# Side-chain swaps in a minibinder against a Streptomyces SMI1/KNR4 family protein

Target, the SMI1/KNR4 family protein: MSWVPRIVESIHWDPLSLEIPWDAVEGELHCVLPEDFKELAQTFGAGVFSGFIEIAWTGGVERPLLGEWNSLRQISKVNTFAAEDLQRYGVYQPGGSGLLPWANTYSECQIYWLADSGPPSEWSVIVQDSEGEWSEFKMSASEFIFRVLTEVEFKFSVAEYGSPFYELSSDIEDI

Starting binder, 63 residues: FLRRISRIVPLQWLKWAYLELVSKGVSDIDEIVKYALEIFGEDFPISPEDLRRVFEIFRERFQ

A model of the two together, with the target as the first chain:
Amino acid sequence: MSWVPRIVESIHWDPLSLEIPWDAVEGELHCVLPEDFKELAQTFGAGVFSGFIEIAWTGGVERPLLGEWNSLRQISKVNTFAAEDLQRYGVYQPGGSGLLPWANTYSECQIYWLADSGPPSEWSVIVQDSEGEWSEFKMSASEFIFRVLTEVEFKFSVAEYGSPFYELSSDIEDI
Amino acid sequence: FLRRISRIVPLQWLKWAYLELVSKGVSDIDEIVKYALEIFGEDFPISPEDLRRVFEIFRERFQ
């Protein structure tokens, strides 16, 4: 069962039906992305969940998911601190396995999949927190988001601060 | 400010760039900006002026 409908219900969101050129994005990555992530992007668009967690946008010209991936690949090759931090999992490369960034939090957590040649629906969620500590979650992206928003006891949850909500990037003033 | 930057690039990438040069004894913020731009490319969507400001904030934060 997809977790996206549960997120929509929890937020009382009026779902969008955006068209995103996934063939182009996946062609650059040389892999297929999880279907629930594509559903998240198409349902919510560019924006922020509960003022806290933001998925890497893939619609439109900028496509930060690809930019973040390319930046991560480059810095991991040339920077000693990045190479040391990232060596536990490696960075995703076409034809291989490793970290593929897809979200972050305003608490400076970086959120990845551990991407590999297996089914994208089975990729784990990997989080590095602001202190550099790694956590692994055997769950989908949509399940991770839902639990962050709604489950008080979940490690990275913001549920204790209020009911879930969503804000489109176009509605956010970040001066 | 950092919130706006974090929506463009994860702050951790910029922290790695900062730490690398500081660990080698570099204190000139403009050198750190140049290094970041060399890593991320000239199409990187953050201006040198904004990068300078980020690294000045990191200098105060990380001592």

The site combined a largely nonpolar helical surface (target Leu72, Ile75, Phe81 and Leu86) with polar strand residues (target Glu54, Glu108 and Gln110). The binder laid Trp13 and Trp16 of its second helix against this surface, flanked by its other three helices. All structures and effects on binding were a model's plausible estimates, not measurements. Each mutant was compared with the template, the best design up to that point.

## 1. P10F, K15Y, F40Y

Together, P10F, K15Y and F40Y made predicted binding much weaker. Binder Phe10 lost the loop proline's packing on target Glu68, and Tyr15 did not replace the lysine's salt bridge to target Glu108. In helix 3, Tyr40 kept target Ile75 but left Ser71. The whole binder shifted, obscuring each swap's contribution.

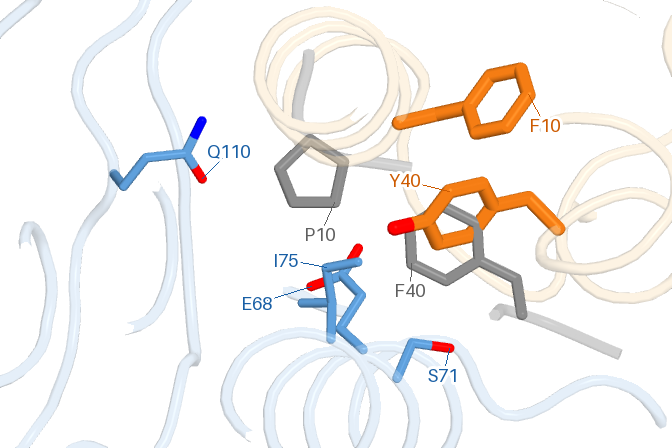
F40Y and P10F near target Glu68, Ser71, Ile75 and Gln110, with old side chains gray, new ones orange and target residues blue. In every panel, a dashed line is a polar contact in that particular model; only those that persist from model to model count as bonds in the text.

## 2. L11Q, Q12E, Y35R

The model indicated that L11Q, Q12E and Y35R greatly weakened the interface. Binder Leu11 and Gln12 had rested on target Glu108 and Gln110, and Tyr35 had hydrogen-bonded to target Asn79. The mutant could not be placed reliably, so repulsion between its Glu12 and the acidic site remained conjecture.

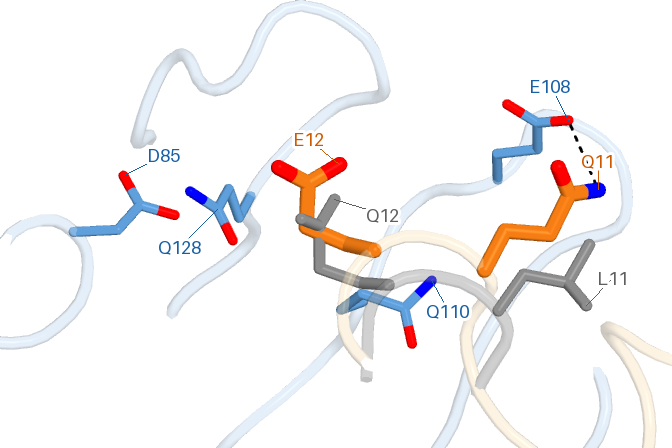
Q12E and L11Q with target Asp85, Glu108, Gln110 and Gln128.

## 3. K15R, S23L, I39V

When K15R, S23L and I39V were modeled, the complex was destabilized. Each position kept its target partners: Glu108 for Arg15, Phe81 for Leu23, and Ile75 and Val78 for Val39. However, binder Trp13 moved from target Gln110 and Tyr112 toward Glu68, suggesting subtly altered seating.

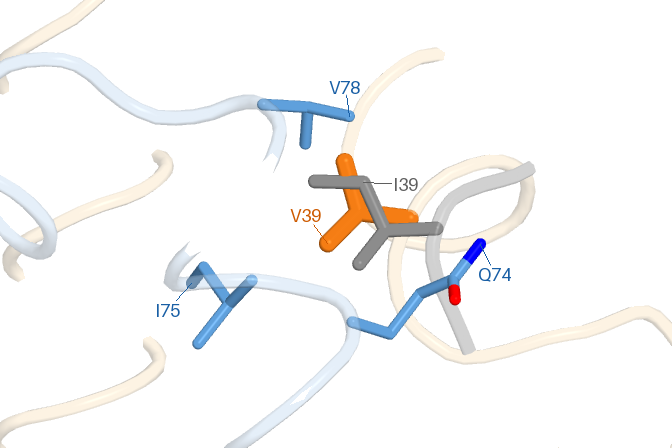
I39V beside target Gln74, Ile75 and Val78.

## 4. R3Q, L11N, A17E

R3Q, L11N and A17E made computed binding far weaker. Binder Gln3 and Asn11 still touched target Tyr106 and Glu108, respectively, and Glu17 gained a hydrogen bond to target Asn79. Binder Trp13 moved as in mutant 3, but the contacts did not explain the larger penalty.

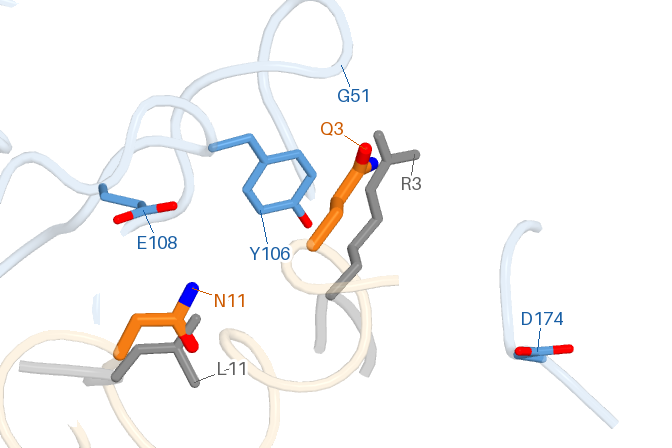
R3Q and L11N near target Tyr106, Glu108 and Asp174.

## 5. S6A, P10A, A17E

According to the model, S6A, P10A and A17E weakened the interface. Binder Ala6 gained a backbone hydrogen bond to target Arg63, but Ala10 only grazed target Glu68, perhaps lacking proline's ring to pack there. Binder Glu17 scarcely reached target Asn79, and Tyr35 lost its hydrogen bond to that residue.

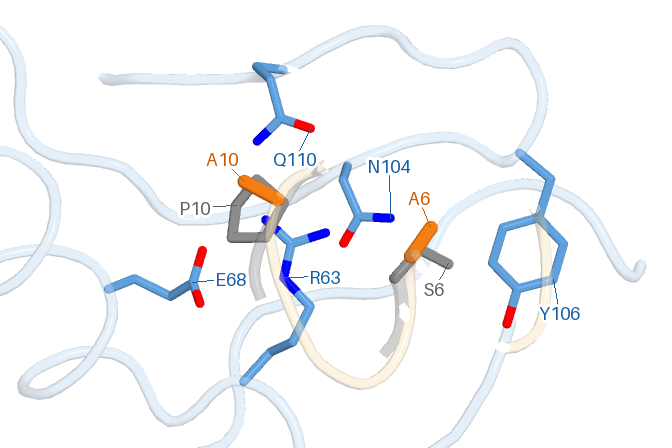
P10A and S6A with target Arg63, Glu68, Asn104 and Tyr106.

## 6. K15Y, L19K, F40T

When K15Y, L19K and F40T were modeled, the complex was stabilized. Binder Tyr15 traded the salt bridge to target Glu108 for a hydrogen bond, and Lys19 lay on target Phe81 as leucine had, presumably using its hydrocarbon stem. The smaller Thr40 left target Ile75 and only brushed Ser71, possibly making room for binder Trp13, which gained contacts with both. All three swaps entered the template.

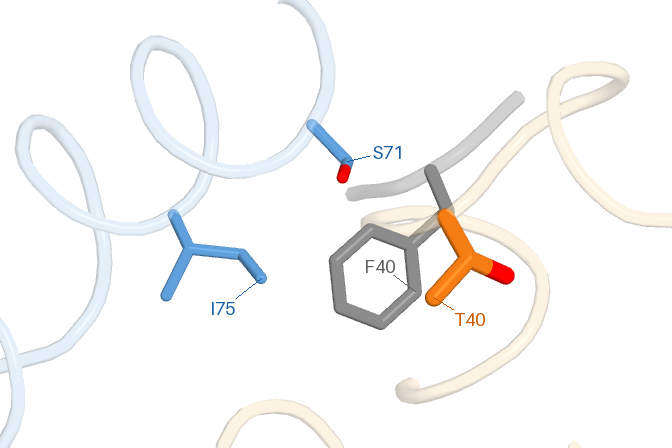
F40T beside target Ser71 and Ile75.

## 7. R7Y, K19A, E20M

R7Y, K19A and E20M made predicted binding much weaker, and no dependable binding mode emerged. Tyrosine could not reproduce binder Arg7's salt bridge to target Glu54, alanine offered little to cover target Phe81, and methionine lacked binder Glu20's ability to hydrogen-bond strongly with target Thr80. Any of these might have contributed.

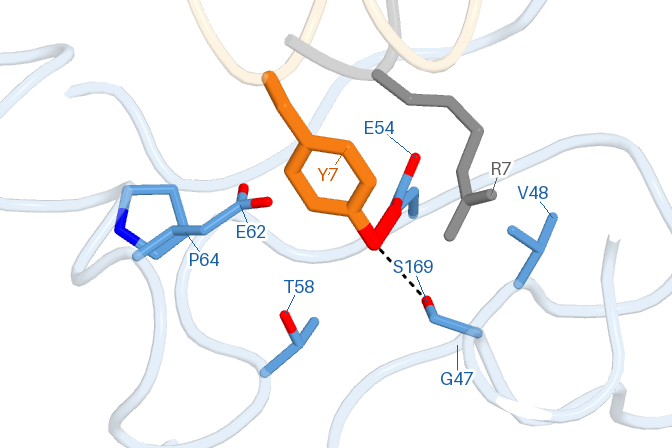
R7Y with target Val48, Glu54, Pro64 and Ser169.

## 8. F44Y

The model suggested that F44Y alone weakened the interface. Binder Phe44, in a loop, had packed against target Gly67, Glu68 and Ser71, whereas tyrosine retained only Ser71. Binder Trp13 also lost its hydrogen bond to that serine. The added hydroxyl probably fitted poorly where the ring lay close against the target helix.

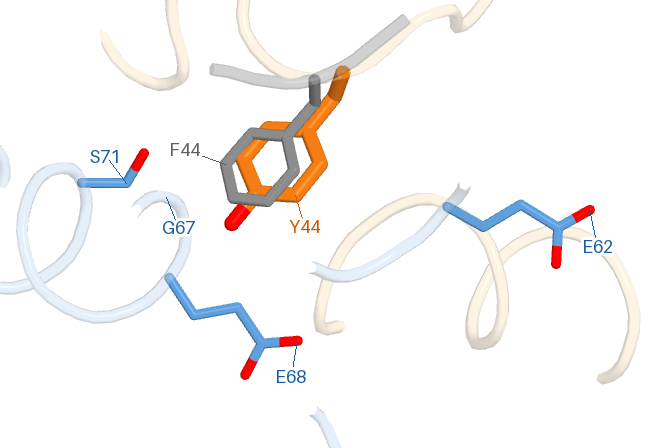
F44Y near target Gly67, Glu68 and Ser71.

## 9. Q12I, W16Y, F44N

When Q12I, W16Y and F44N were modeled, the complex was severely destabilized, with no trustworthy placement. Binder Gln12 had been marginal, but Trp16 had filled a pocket lined by target Leu72, Ile75, Phe81, Ala82 and Leu86 while hydrogen-bonding to Asp85. Shrinking this anchor and removing the binder's Phe44 ring together likely cost too much packing.

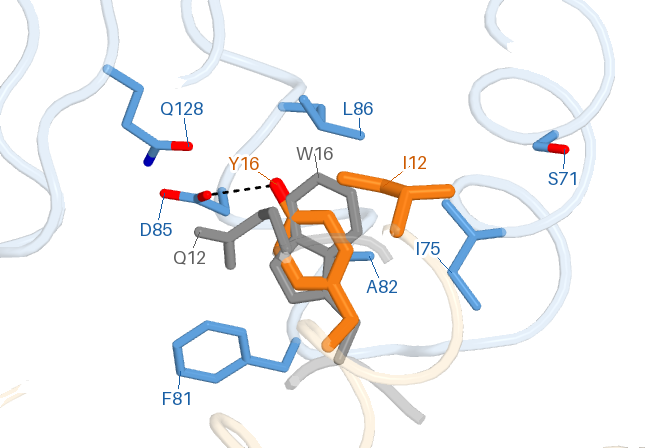
W16Y and Q12I with target Ile75, Phe81, Asp85, Leu86 and Gln128.

## 10. W13Y, Y15K, T40F

W13Y, Y15K and T40F made predicted binding stronger. Binder Tyr13 touched less of the target than tryptophan had, but hydrogen-bonded to the backbone of target Glu68 and packed on Ser71 and Leu72. The two reversions restored binder Lys15's salt bridge to target Glu108 and Phe40's packing on target Ser71 and Ile75. The smaller ring at 13 may have complemented the larger residue at 40. This became the template, differing from the start by W13Y and L19K.

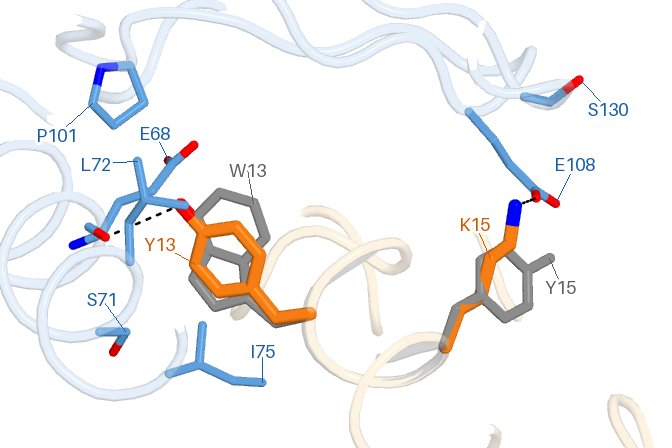
W13Y and Y15K with target Glu68, Ser71, Leu72 and Glu108.

## 11. R3N, K15S, E20D

In the model, R3N, K15S and E20D weakened the interface. Binder Asn3 stayed on target Tyr106, but Ser15 lost target Glu108, and Asp20 hydrogen-bonded to target Asn79 instead of Thr80. Both side chains were probably too short for their former partners. Binder Tyr13 also lost its bond to the target backbone.

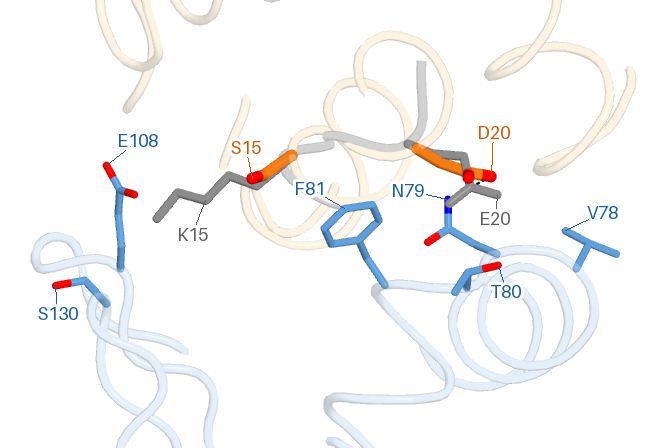
E20D and K15S near target Asn79, Thr80 and Glu108.

## 12. L11R, Q12I, W16Y

When L11R, Q12I and W16Y were modeled, the complex was destabilized. Binder Ile12 remained on target Gln110. Binder Arg11 gained a salt bridge to target Glu108 while Arg61 lost its own, suggesting competition. Binder Tyr16 preserved the hydrogen bonds to target Asn79 and Asp85 but missed Leu72 and Leu86, apparently underfilling the pocket.

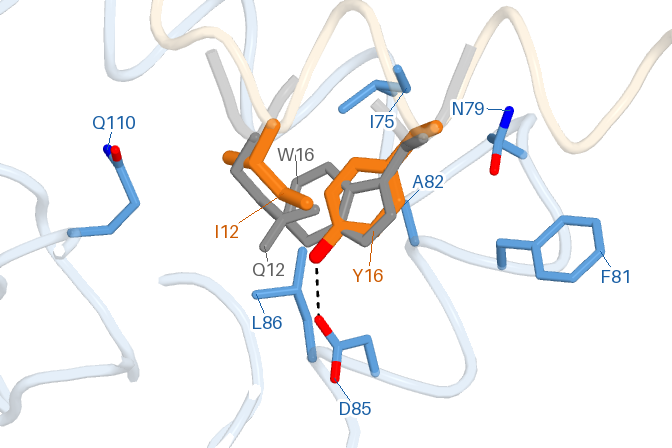
W16Y and Q12I with target Ile75, Asp85, Leu86 and Gln110.

## 13. K19L, F40L, D43S

K19L, F40L and D43S left predicted binding about the same, and the template was kept. Binder Leu19 covered target Phe81 as lysine had. Binder Leu40 lost target Ile75, while Ser43 formed a hydrogen bond to target Ser71 that aspartate had not. Loss and gain may have offset each other.

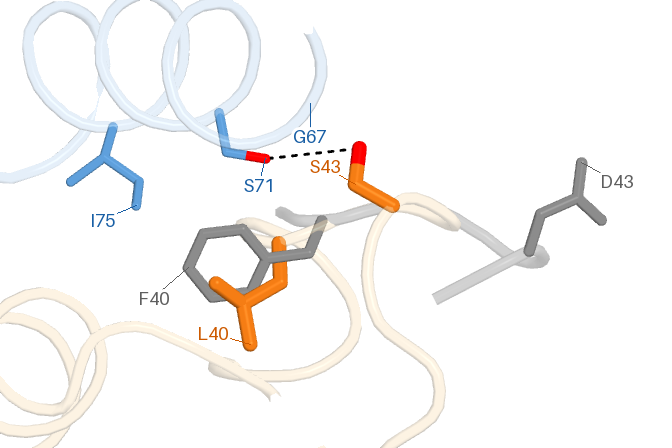
F40L and D43S beside target Gly67, Ser71 and Ile75.

## 14. L2M, R7Q, I39T

The model indicated that L2M, R7Q and I39T left the interface about as strong, so the template again stood. Binder position 2 contributed little contact either way. Gln7 gave up the salt bridge to target Glu54 but hydrogen-bonded to target Tyr106, and Thr39 kept target Ile75 while losing Gln74 and Val78. These flanking contacts appeared adaptable.

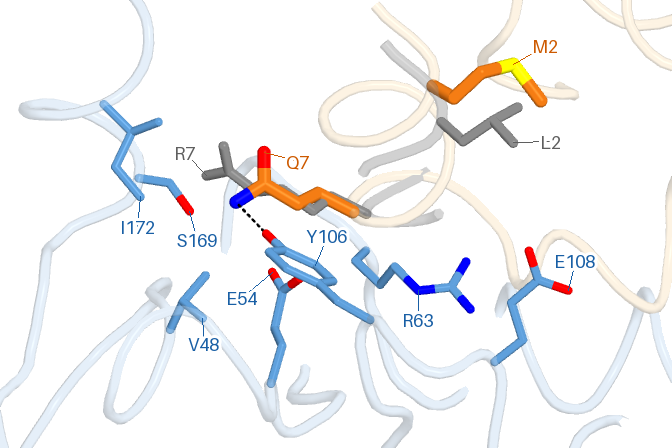
R7Q and L2M with target Glu54, Tyr106, Glu108 and Ser169.

## 15. R61Q

When R61Q alone was modeled, the complex was strongly destabilized. Binder Arg61 had reached from helix 4 to form a salt bridge with target Glu108; the shorter, neutral glutamine made no lasting contact. The binder shifted, pulling Pro10 off target Glu68 and Gln12 off target Gln110. The charge pair therefore seemed to help hold its orientation.

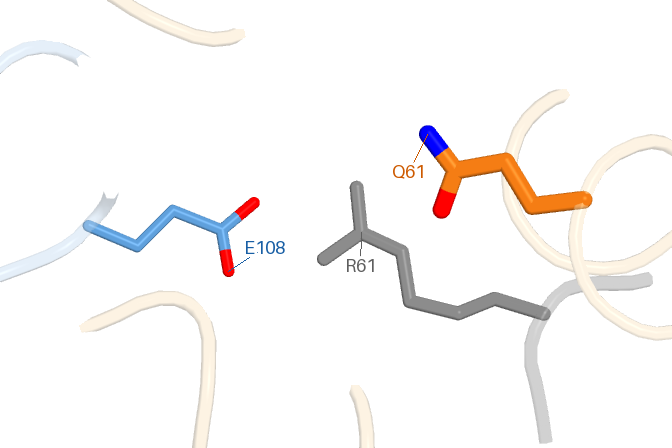
R61Q near target Glu108.

## 16. P45K

P45K made predicted binding stronger and was carried forward. Neither residue at this binder loop position touched the target consistently, and binder Arg7 lost its bonds to target Glu54 and Ser169, instead pairing with Asp174. The contacts did not clearly explain the gain; a freer loop or added positive charge near an acidic target were possibilities.

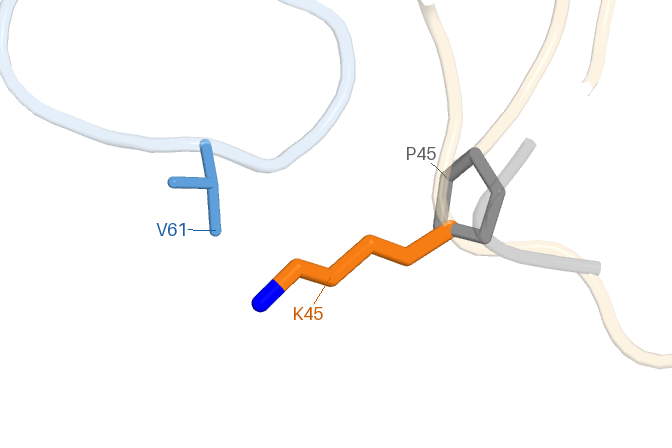
P45K with target Val61.

## Final design and target preferences

Mutant 16, carrying W13Y, L19K and P45K, was the best overall, with a confidently modeled interface and predicted binding far stronger than at the start.

Final binder: FLRRISRIVPLQYLKWAYKELVSKGVSDIDEIVKYALEIFGEDFKISPEDLRRVFEIFRERFQ

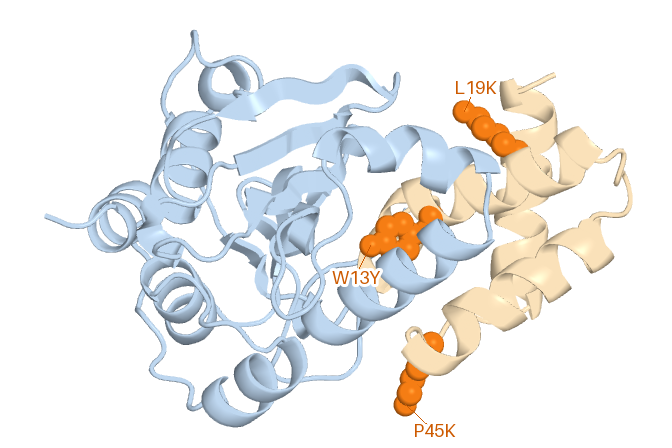
The whole final complex, with the target pale blue, the binder pale orange and side chains differing from the start as orange spheres.

The predictions favored aromatic packing along the target's helical surface: binder Trp16 in the pocket between target Leu72 and Leu86, binder Tyr13 with Phe40 around target Ser71, and binder Phe44 against target Gly67 and Glu68. They also favored positive charge at target Glu108, most clearly from binder Arg61, with Lys15 alongside. At the rim, binder Glu20 had the reach to bond with target Thr80, and either lysine or leucine at 19 covered target Phe81. Lysine was preferred to proline at 45.

The clearest changes to avoid, each modeled alone, were glutamine at binder position 61 and tyrosine at 44. Replacing binder Pro10, Leu11, Trp16 or Glu20 was also disfavored, although these were changed only alongside other residues.